# Fitting a minibinder to a putative glutamine amidotransferase

Let's begin with an arginine. It sits on a loop of our target, a putative glutamine amidotransferase from Acetomicrobium, and offers a partner a positive charge, hydrogen-bond donors and a long flank to lean on. The first helix of our 65-residue minibinder lies against it.

Here is the target: MKPLIGVSCAWSVETWSSDESQDGYLYVGKEYVDAVLDSGGVPFVLPIVSNEEILKAVAMDIVSVIDGLLLSGGGSVEGMPSKPTRPTLIEQQPIRYQFEKELLLHAREKGMPIFGICRGCQMIAEVFGGKMNYSCFLQGHRQKEPGDRPTHSIKIMDNTKASQVVQVDSMMVNSFHVQCIDFVPEGFVASGISDDGVIEMIESAVDPFVWGTQFHPEEMRLSCELAKRIIDFFIKKAKTYKESR

And here is the starting binder: MYIREVSRELSDLAYDYYQGESPYSKDEAADIIRDNLREYYGWSDVDLDDMDDDEIIDYALFLDR

Co-folded model of the target and the binder:
């Protein structure tokens, strides 16, 4: 039976009318859904729960039924931040952040495979004790080319799950970020690093499996075998988890 | 124009400014961003006046990351 993969989404505060409604909608890039399908999982787009009284319980219930957690990237700022400086992850998307944090904590506790892409990778690092660098854009890392075209090289670190999966010393990846991981949390290793020193892949040092990419393998999955292989590995881990419980 | 498209355009403007690839001066870039925050995000003049040009450009960068 194919593993059920929970895919997180963003919250848009965009309104269709000129009224002052706080209504919005939940959205996720189609490429995340298609990437799960193409690698043999069943995608299940997750809600965002903003009601503080039930959000933990709902996150726990969701984790009880899925076989893997995919934290998607992207998303616009969820409104007007109260702070005039560079907004942090929680300040950028506070409602999404709080629910994704609960999903991460419960999934980790269950030993469920977790994969984070771009913002999702940053969420993994931050929630588990790492730190973000909000000056990364000074080094570049927002390409003009389409997402299926890799534009820069990363080194794959020896003796990592990443090295076992891709079986190359370096690979070309896309880049669409202004912020990046400053340091990985304890219990994690930086498994892919760009030529200019940006952390581009992270993984848990030991089981349970947790993996993150700063780049977007979902956008390269049709043009780059190695990007597909990374997603395939996550889905395989989720299948093993499904079969063991 | 949808707010996501505006967010991307403002973030690109800020990014290009920081890369030295913008045709705009700092005050021109900041004013473009202020105009769009007012029009599409509903920011008040008070909120816009609380931020200097550097802060406005920094904020815009993170609208779409």
């Amino acid at each position: 039976m194919k593993p059920l993969i929970g895919v997180s989404c963003a919250w848009s505060v965009e309104t269709w009318s000129s009224d002052e409604s706080q209504d919005g909608y939940l959205y996720v890039g189609k490429e995340y859904v298609d990437a799960v399908l193409d690698s043999g999982g069943v995608p299940f787009v997750l809600p965002i729960v903003s009601n503080e009284e039930i959000l933990k319980a709902v996150a726990m219930d969701i984790v009880s039924v899925i076989d893997g957690l995919l934290l998607s990237g992207g998303g616009s700022v969820e409104g007007m931040p109260s702070k005039p400086t560079r907004p942090t992850l929680i300040e950028q998307q506070p409602i999404r952040y709080q629910f994704e944090k609960e999903l991460l904590l419960h999934a980790r506790e269950k030993g469920m495979p977790i994969f984070g892409i771009c913002r999702g990778c940053q969420m993994i690092a931050e929630v588990f004790g790492g730190k973000m660098n909000y000056s990364c854009f000074l080094q570049g890392h927002r390409q003009k080319e389409p997402g299926d075209r890799p534009t820069h090289s990363i080194k794959i670190m020896d003796n990592t799950k990443a090295s076992q999966v891709v079986q190359v010393d370096s690979m070309m990846v896309n880049s669409f970020h202004v912020q990046c991981i400053d340091f990985v949390p304890e219990g994690f290793v930086a498994s892919g690093i760009s030529d200019d020193g940006v952390i581009e892949m992270i993984e848990s040092a030991v089981d349970p499996f947790v993996w993150g990419t700063q780049f977007h393998p979902e956008e390269m999955r049709l043009s780059c075998e190695l990007a597909k292989r990374i997603i395939d590995f996550f889905i395989k881990k989720a299948k093993t988890y499904k079969e063991s419980r | 124009m949808y707010i996501r498209e505006v967010s991307r355009e403002l973030s690109d403007l800020a990014y290009d400014y920081y890369q030295g690839e913008s045709p705009y001066s700092k005050d021109e870039a900041a004013d473009i961003i202020r105009d769009n925050l007012r029009e599409y995000y509903g920011w008040s003049d008070v909120d816009l006046d609380d931020m200097d040009d550097d802060e406005i450009i920094d904020y815009a960068l993170f609208l779409d990351r």

That arginine is the target's Arg142. The binder's fourth helix, meanwhile, meets target Arg86, Pro87, Phe137 and Val178. Nothing here is measured in a lab: every structure is predicted, and every outcome is computed. Each trial makes one swap in the best design so far, which we'll call the template.

## Trial 1: p.Met51Leu

Met51 sits in a binder loop, without a consistent target contact. Applied to the template, p.Met51Leu is predicted to be binding-neutral, so methionine stays. The leucine only grazes target Lys83, probably burying too little surface to matter.

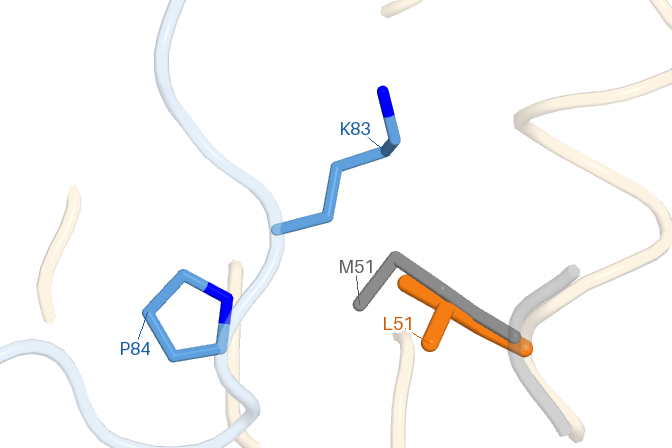
The p.Met51Leu swap, with the old side chain in gray, the new one in orange, and target Lys83 and Pro84 in blue. Throughout, dashed lines are the polar contacts of just the one model drawn; the text counts only contacts that most of the models share.

## Trial 2: p.Leu61Tyr

On the binder's fourth helix, Leu61 rests against target Phe137 and Val178. The change is p.Leu61Tyr, and the computed verdict is destabilizing for binding. We keep leucine. The variant cannot be placed reliably on the target, so we can only guess that the larger, rigid ring fits poorly.

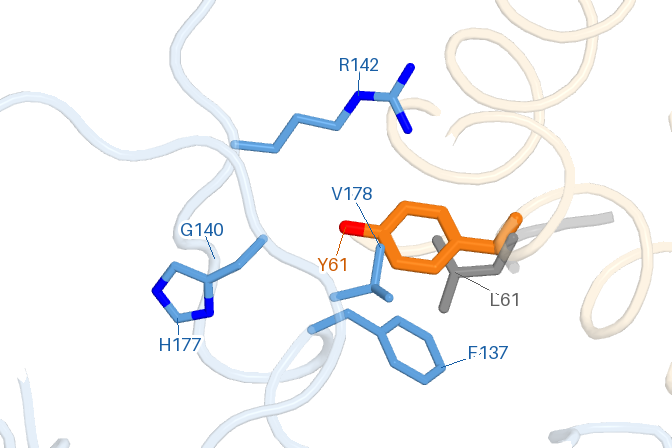
The p.Leu61Tyr swap with target Phe137, Arg142 and Val178.

## Trial 3: p.Asp12Gln

Asp12, on the binder's first helix, makes a salt bridge with target Arg142. Under p.Asp12Gln, the interface is expected to become neither stronger nor weaker, and the template stands. Uncharged glutamine just brushes target Arg142 and Lys144, while binder Glu21 picks up a salt bridge to that lysine. Perhaps one charge pair makes up for the other.

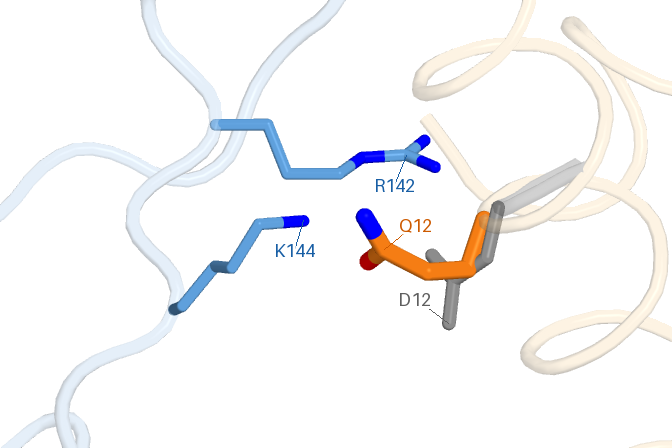
The p.Asp12Gln swap beside target Arg142 and Lys144.

## Trial 4: p.Leu61Met

We return to binder Leu61, against target Phe137 and Val178. For p.Leu61Met, predicted affinity is unaltered, so leucine remains. Methionine retains the Phe137 contact. Binder Glu21 and Met51 gain interactions, while binder Ser11, Tyr15 and Gln19 lose some. A flexible hydrophobic chain seems to fit where tyrosine's ring does not.

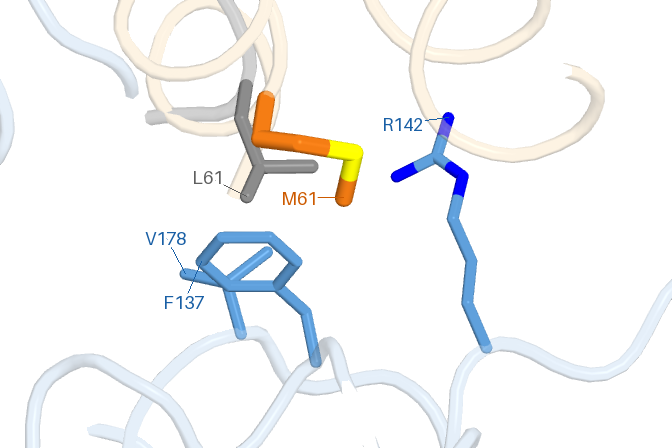
The p.Leu61Met swap with target Phe137, Arg142 and Val178.

## Trial 5: p.Ser7Phe

Ser7, on the binder's first helix, hardly reaches target Ser76. For p.Ser7Phe, the model reports improved binding, and this becomes the template. The ring lies against target Ser76 and Val77. Binder Asp64 and Arg65 gain hydrogen bonds to the same loop, though binder Phe62 leaves target Phe137. The likely benefit is covering surface that serine is too small to cover.

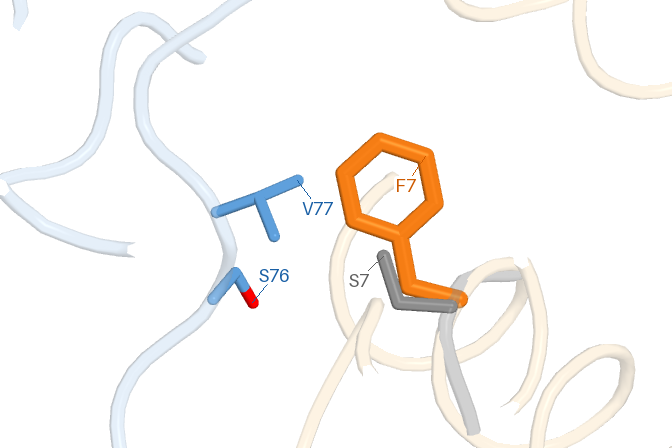
The p.Ser7Phe swap beside target Ser76 and Val77.

## Trial 6: p.Arg8Gln

Next door, binder Arg8 makes glancing contact with target Arg142, one positive charge near another. Applied to the template, p.Arg8Gln is binding-neutral in the prediction, and we keep arginine. Glutamine makes the same faint contact, which suggests there is little repulsion to relieve.

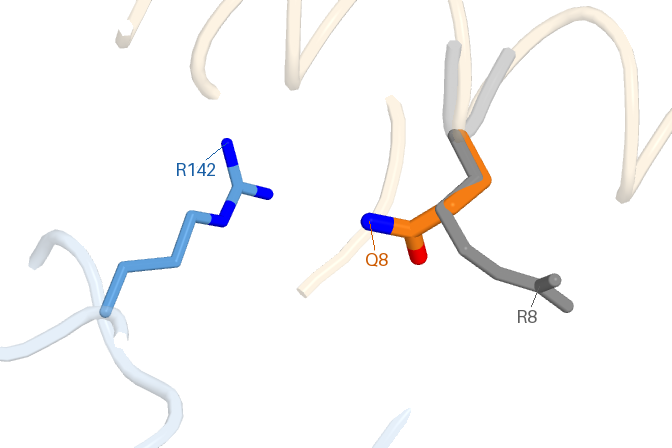
The p.Arg8Gln swap near target Arg142.

## Trial 7: p.Trp43Met

Trp43, on the binder's third helix, leans on target Met80. The computed verdict on p.Trp43Met is neutral for binding, so tryptophan stays. The new methionine also meets Met80, and binder Tyr41 joins it, while binder Tyr59 loses target Pro87. Apparently a slimmer hydrophobic side chain can do this job too.

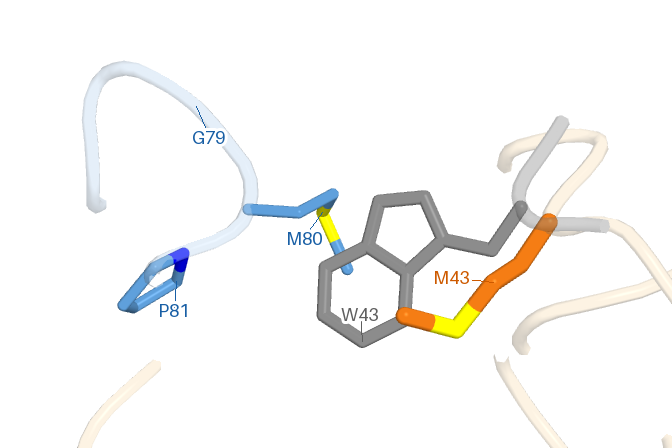
The p.Trp43Met swap with target Gly79, Met80 and Pro81.

## Trial 8: p.Phe62Leu

Phe62, on the binder's fourth helix, sits among target Arg86, Pro87, Tyr134, Val178 and Gln179. Under p.Phe62Leu, the modelled interface becomes weaker, and we drop the swap. Of those partners, leucine keeps only Pro87, turning instead to target Val77 and Gln92. The binder's N-terminal end also loses contacts with target Glu14. Leucine probably cannot span the pocket as a flat ring does.

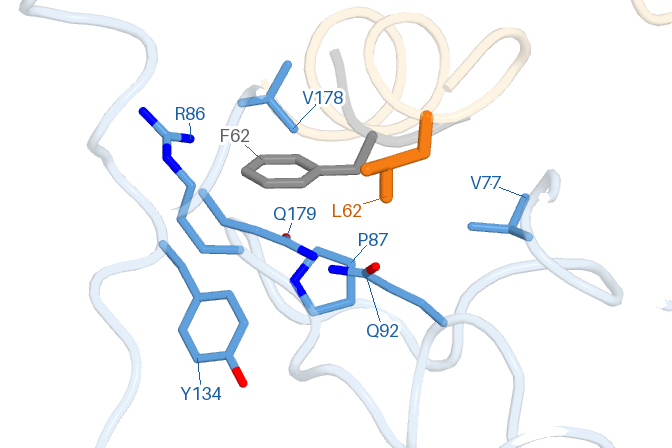
The p.Phe62Leu swap among target Val77, Arg86, Pro87, Gln92, Tyr134, Val178 and Gln179.

## Trial 9: p.Tyr41Pro

Tyr41, on the binder's third helix, hydrogen-bonds to the backbone of target Gly79. For p.Tyr41Pro, predicted affinity is improved, and we carry it forward.

Proline itself only skims target Ser18. Elsewhere, binder Trp43, Val46 and Asp64 settle against target Gly79, Met80 and Ser76, respectively. Binder Phe7 loses its contact with Ser76, and binder Arg65 gives up hydrogen bonds to target Gly75 and Gln92. Proline is compact and restricts the backbone, so it may let its neighbors seat better, but its own contact doesn't explain the gain.

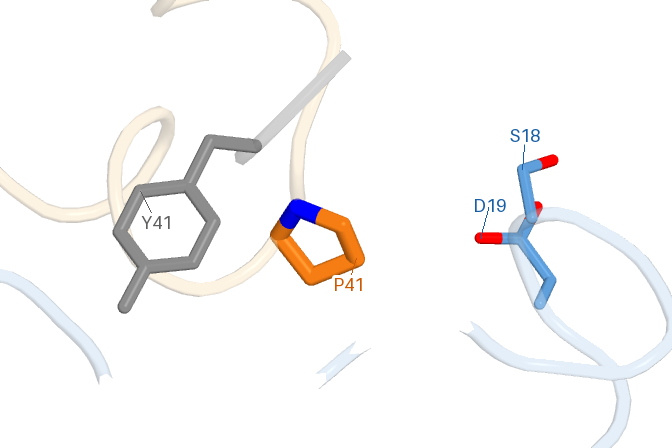
The p.Tyr41Pro swap near target Ser18 and Asp19, with the old binder laid onto the new pose.

## Trial 10: p.Ser11Asn

Back on the binder's first helix, Ser11 hydrogen-bonds to target Arg142. For p.Ser11Asn, the model reports impaired binding, so serine stays. Asparagine still makes that bond, and contacts around target Gly75 and Ser76 are reshuffled. The larger amide may be awkward here, but the contacts offer no clear reason.

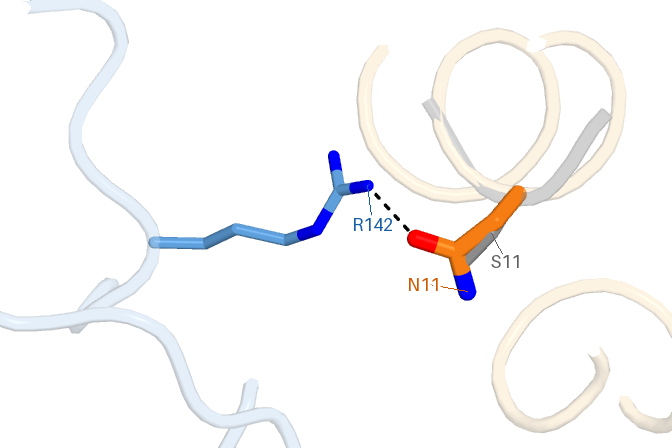
The p.Ser11Asn swap beside target Arg142.

## Trial 11: p.Met51His

In the current template, the binder's loop residue Met51 rests on target Pro84. Applied here, p.Met51His is predicted to be binding-neutral, and we leave it behind. Histidine reaches both Met80 and Pro84 of the target, and binder Asp58 and Tyr59 add contacts nearby. So extra contacts need not make a better design, perhaps because these lie toward the rim.

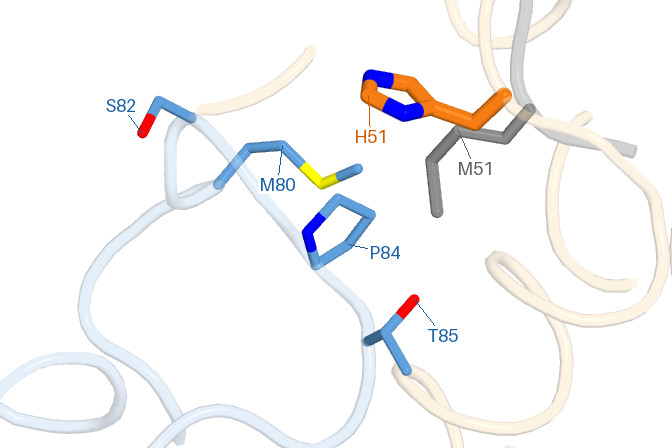
The p.Met51His swap with target Met80, Ser82, Pro84 and Thr85.

## Trial 12: p.Arg65Asn

Arg65, the binder's C-terminal residue, now lies against target Phe176. The change is p.Arg65Asn, and the computed verdict is stabilizing for binding. It joins the template. The asparagine's backbone hydrogen-bonds to the backbones of target Gly74 and Gly75, and the residue also bonds to target Gln179. A short, neutral side chain plausibly lets the tail tuck against this glycine-rich loop.

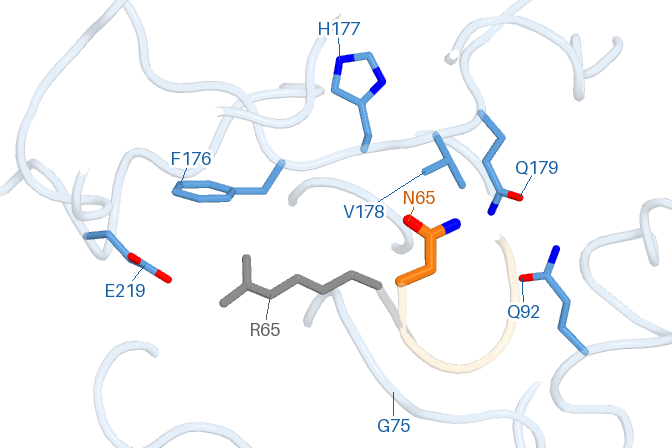
The p.Arg65Asn swap with target Gly75, Gln92, Phe176 and Gln179.

## Trial 13: p.Phe62Leu

With that tail in place, binder Phe62 touches target Arg86, Pro87, Gln92, Tyr134, Val178 and Gln179. Under p.Phe62Leu, the interface is again expected to weaken, so phenylalanine stays. Leucine loses Tyr134 and Gln179, and binder Asn65 loses its own bond to Gln179. In both backgrounds leucine misses these target residues, suggesting that the ring's reach matters.

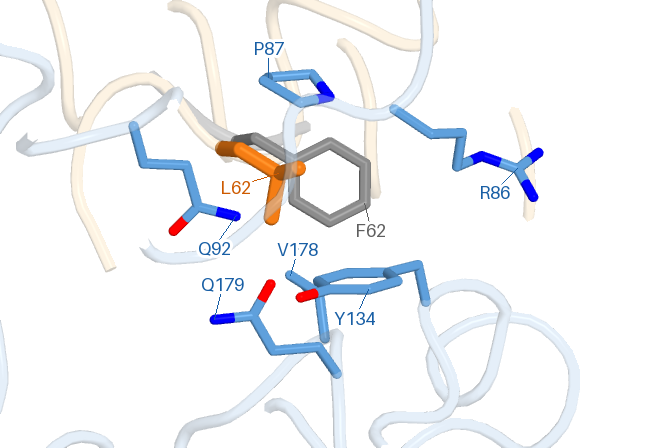
The p.Phe62Leu swap among target Arg86, Pro87, Gln92, Tyr134, Val178 and Gln179.

## Trial 14: p.Tyr2Ser

Tyr2, in the binder's N-terminal loop, lightly brushes target Glu14 and Tyr25. For p.Tyr2Ser, predicted affinity is unaltered, and the template stands. Serine keeps only a faint touch on Glu14, so the ring seems to contribute little here.

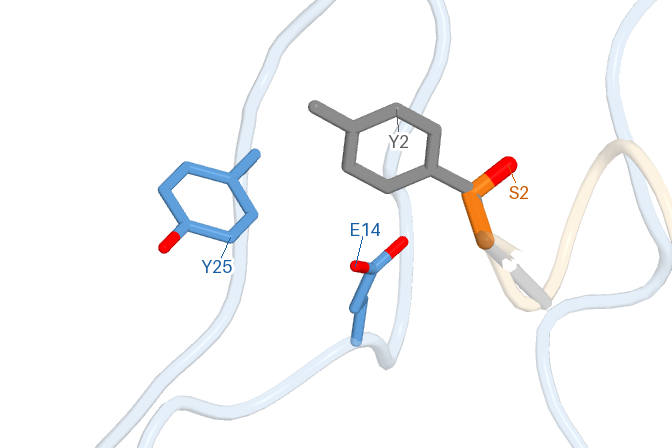
The p.Tyr2Ser swap near target Glu14 and Tyr25.

## Trial 15: p.Asp58Tyr

Asp58, on the binder's fourth helix, lies against target Arg86 and forms a salt bridge with it. For p.Asp58Tyr, the model reports unaltered binding, so we keep aspartate. Tyrosine meets target Thr85, Pro87 and Phe137 and hydrogen-bonds to the backbone of target Tyr134. The salt bridge goes, as does binder Phe62's contact with Arg86. The gains and losses probably cancel.

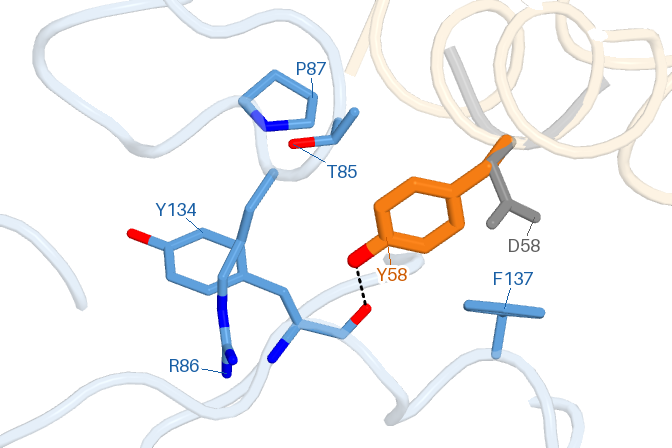
The p.Asp58Tyr swap with target Thr85, Arg86, Pro87, Tyr134 and Phe137.

## Together: p.Ser7Phe, p.Tyr41Pro and p.Arg65Asn

The best design carries these three swaps. Its predicted binding is far better than the starting binder's, and its interface is modelled with confidence.

Here is its sequence: MYIREVFRELSDLAYDYYQGESPYSKDEAADIIRDNLREYPGWSDVDLDDMDDDEIIDYALFLDN

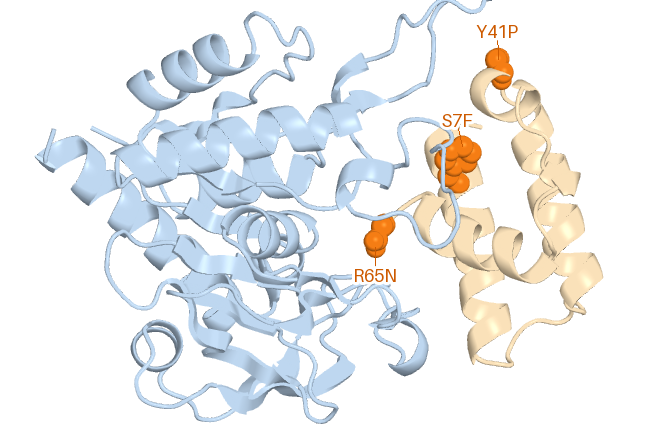
The whole final complex, with the target pale blue, the binder pale orange, and the changed side chains Phe7, Pro41 and Asn65 as orange spheres.

So what does this target want? The predictions favor phenylalanine at binder position 62, reaching from target Pro87 to Tyr134 and Gln179, and another at position 7, against target Val77. They favor proline at 41, possibly for how it seats its neighbors, and a short polar asparagine at 65, bonded to the target's glycine-rich loop and Gln179. Around target Arg142, the favored design keeps a small serine at binder position 11, alongside Asp12 and Tyr15.

There is room to vary. Leucine or methionine serves at binder position 61, and tryptophan or methionine at 43, at least in the templates tried. The swaps at 2, 8 and 51 change little, and the salt bridge at either 12 or 58 can be traded for other contacts. What the predictions tell us to avoid is shrinking 62 to leucine, enlarging 11 to asparagine and, with less certainty about the structure, putting tyrosine at 61.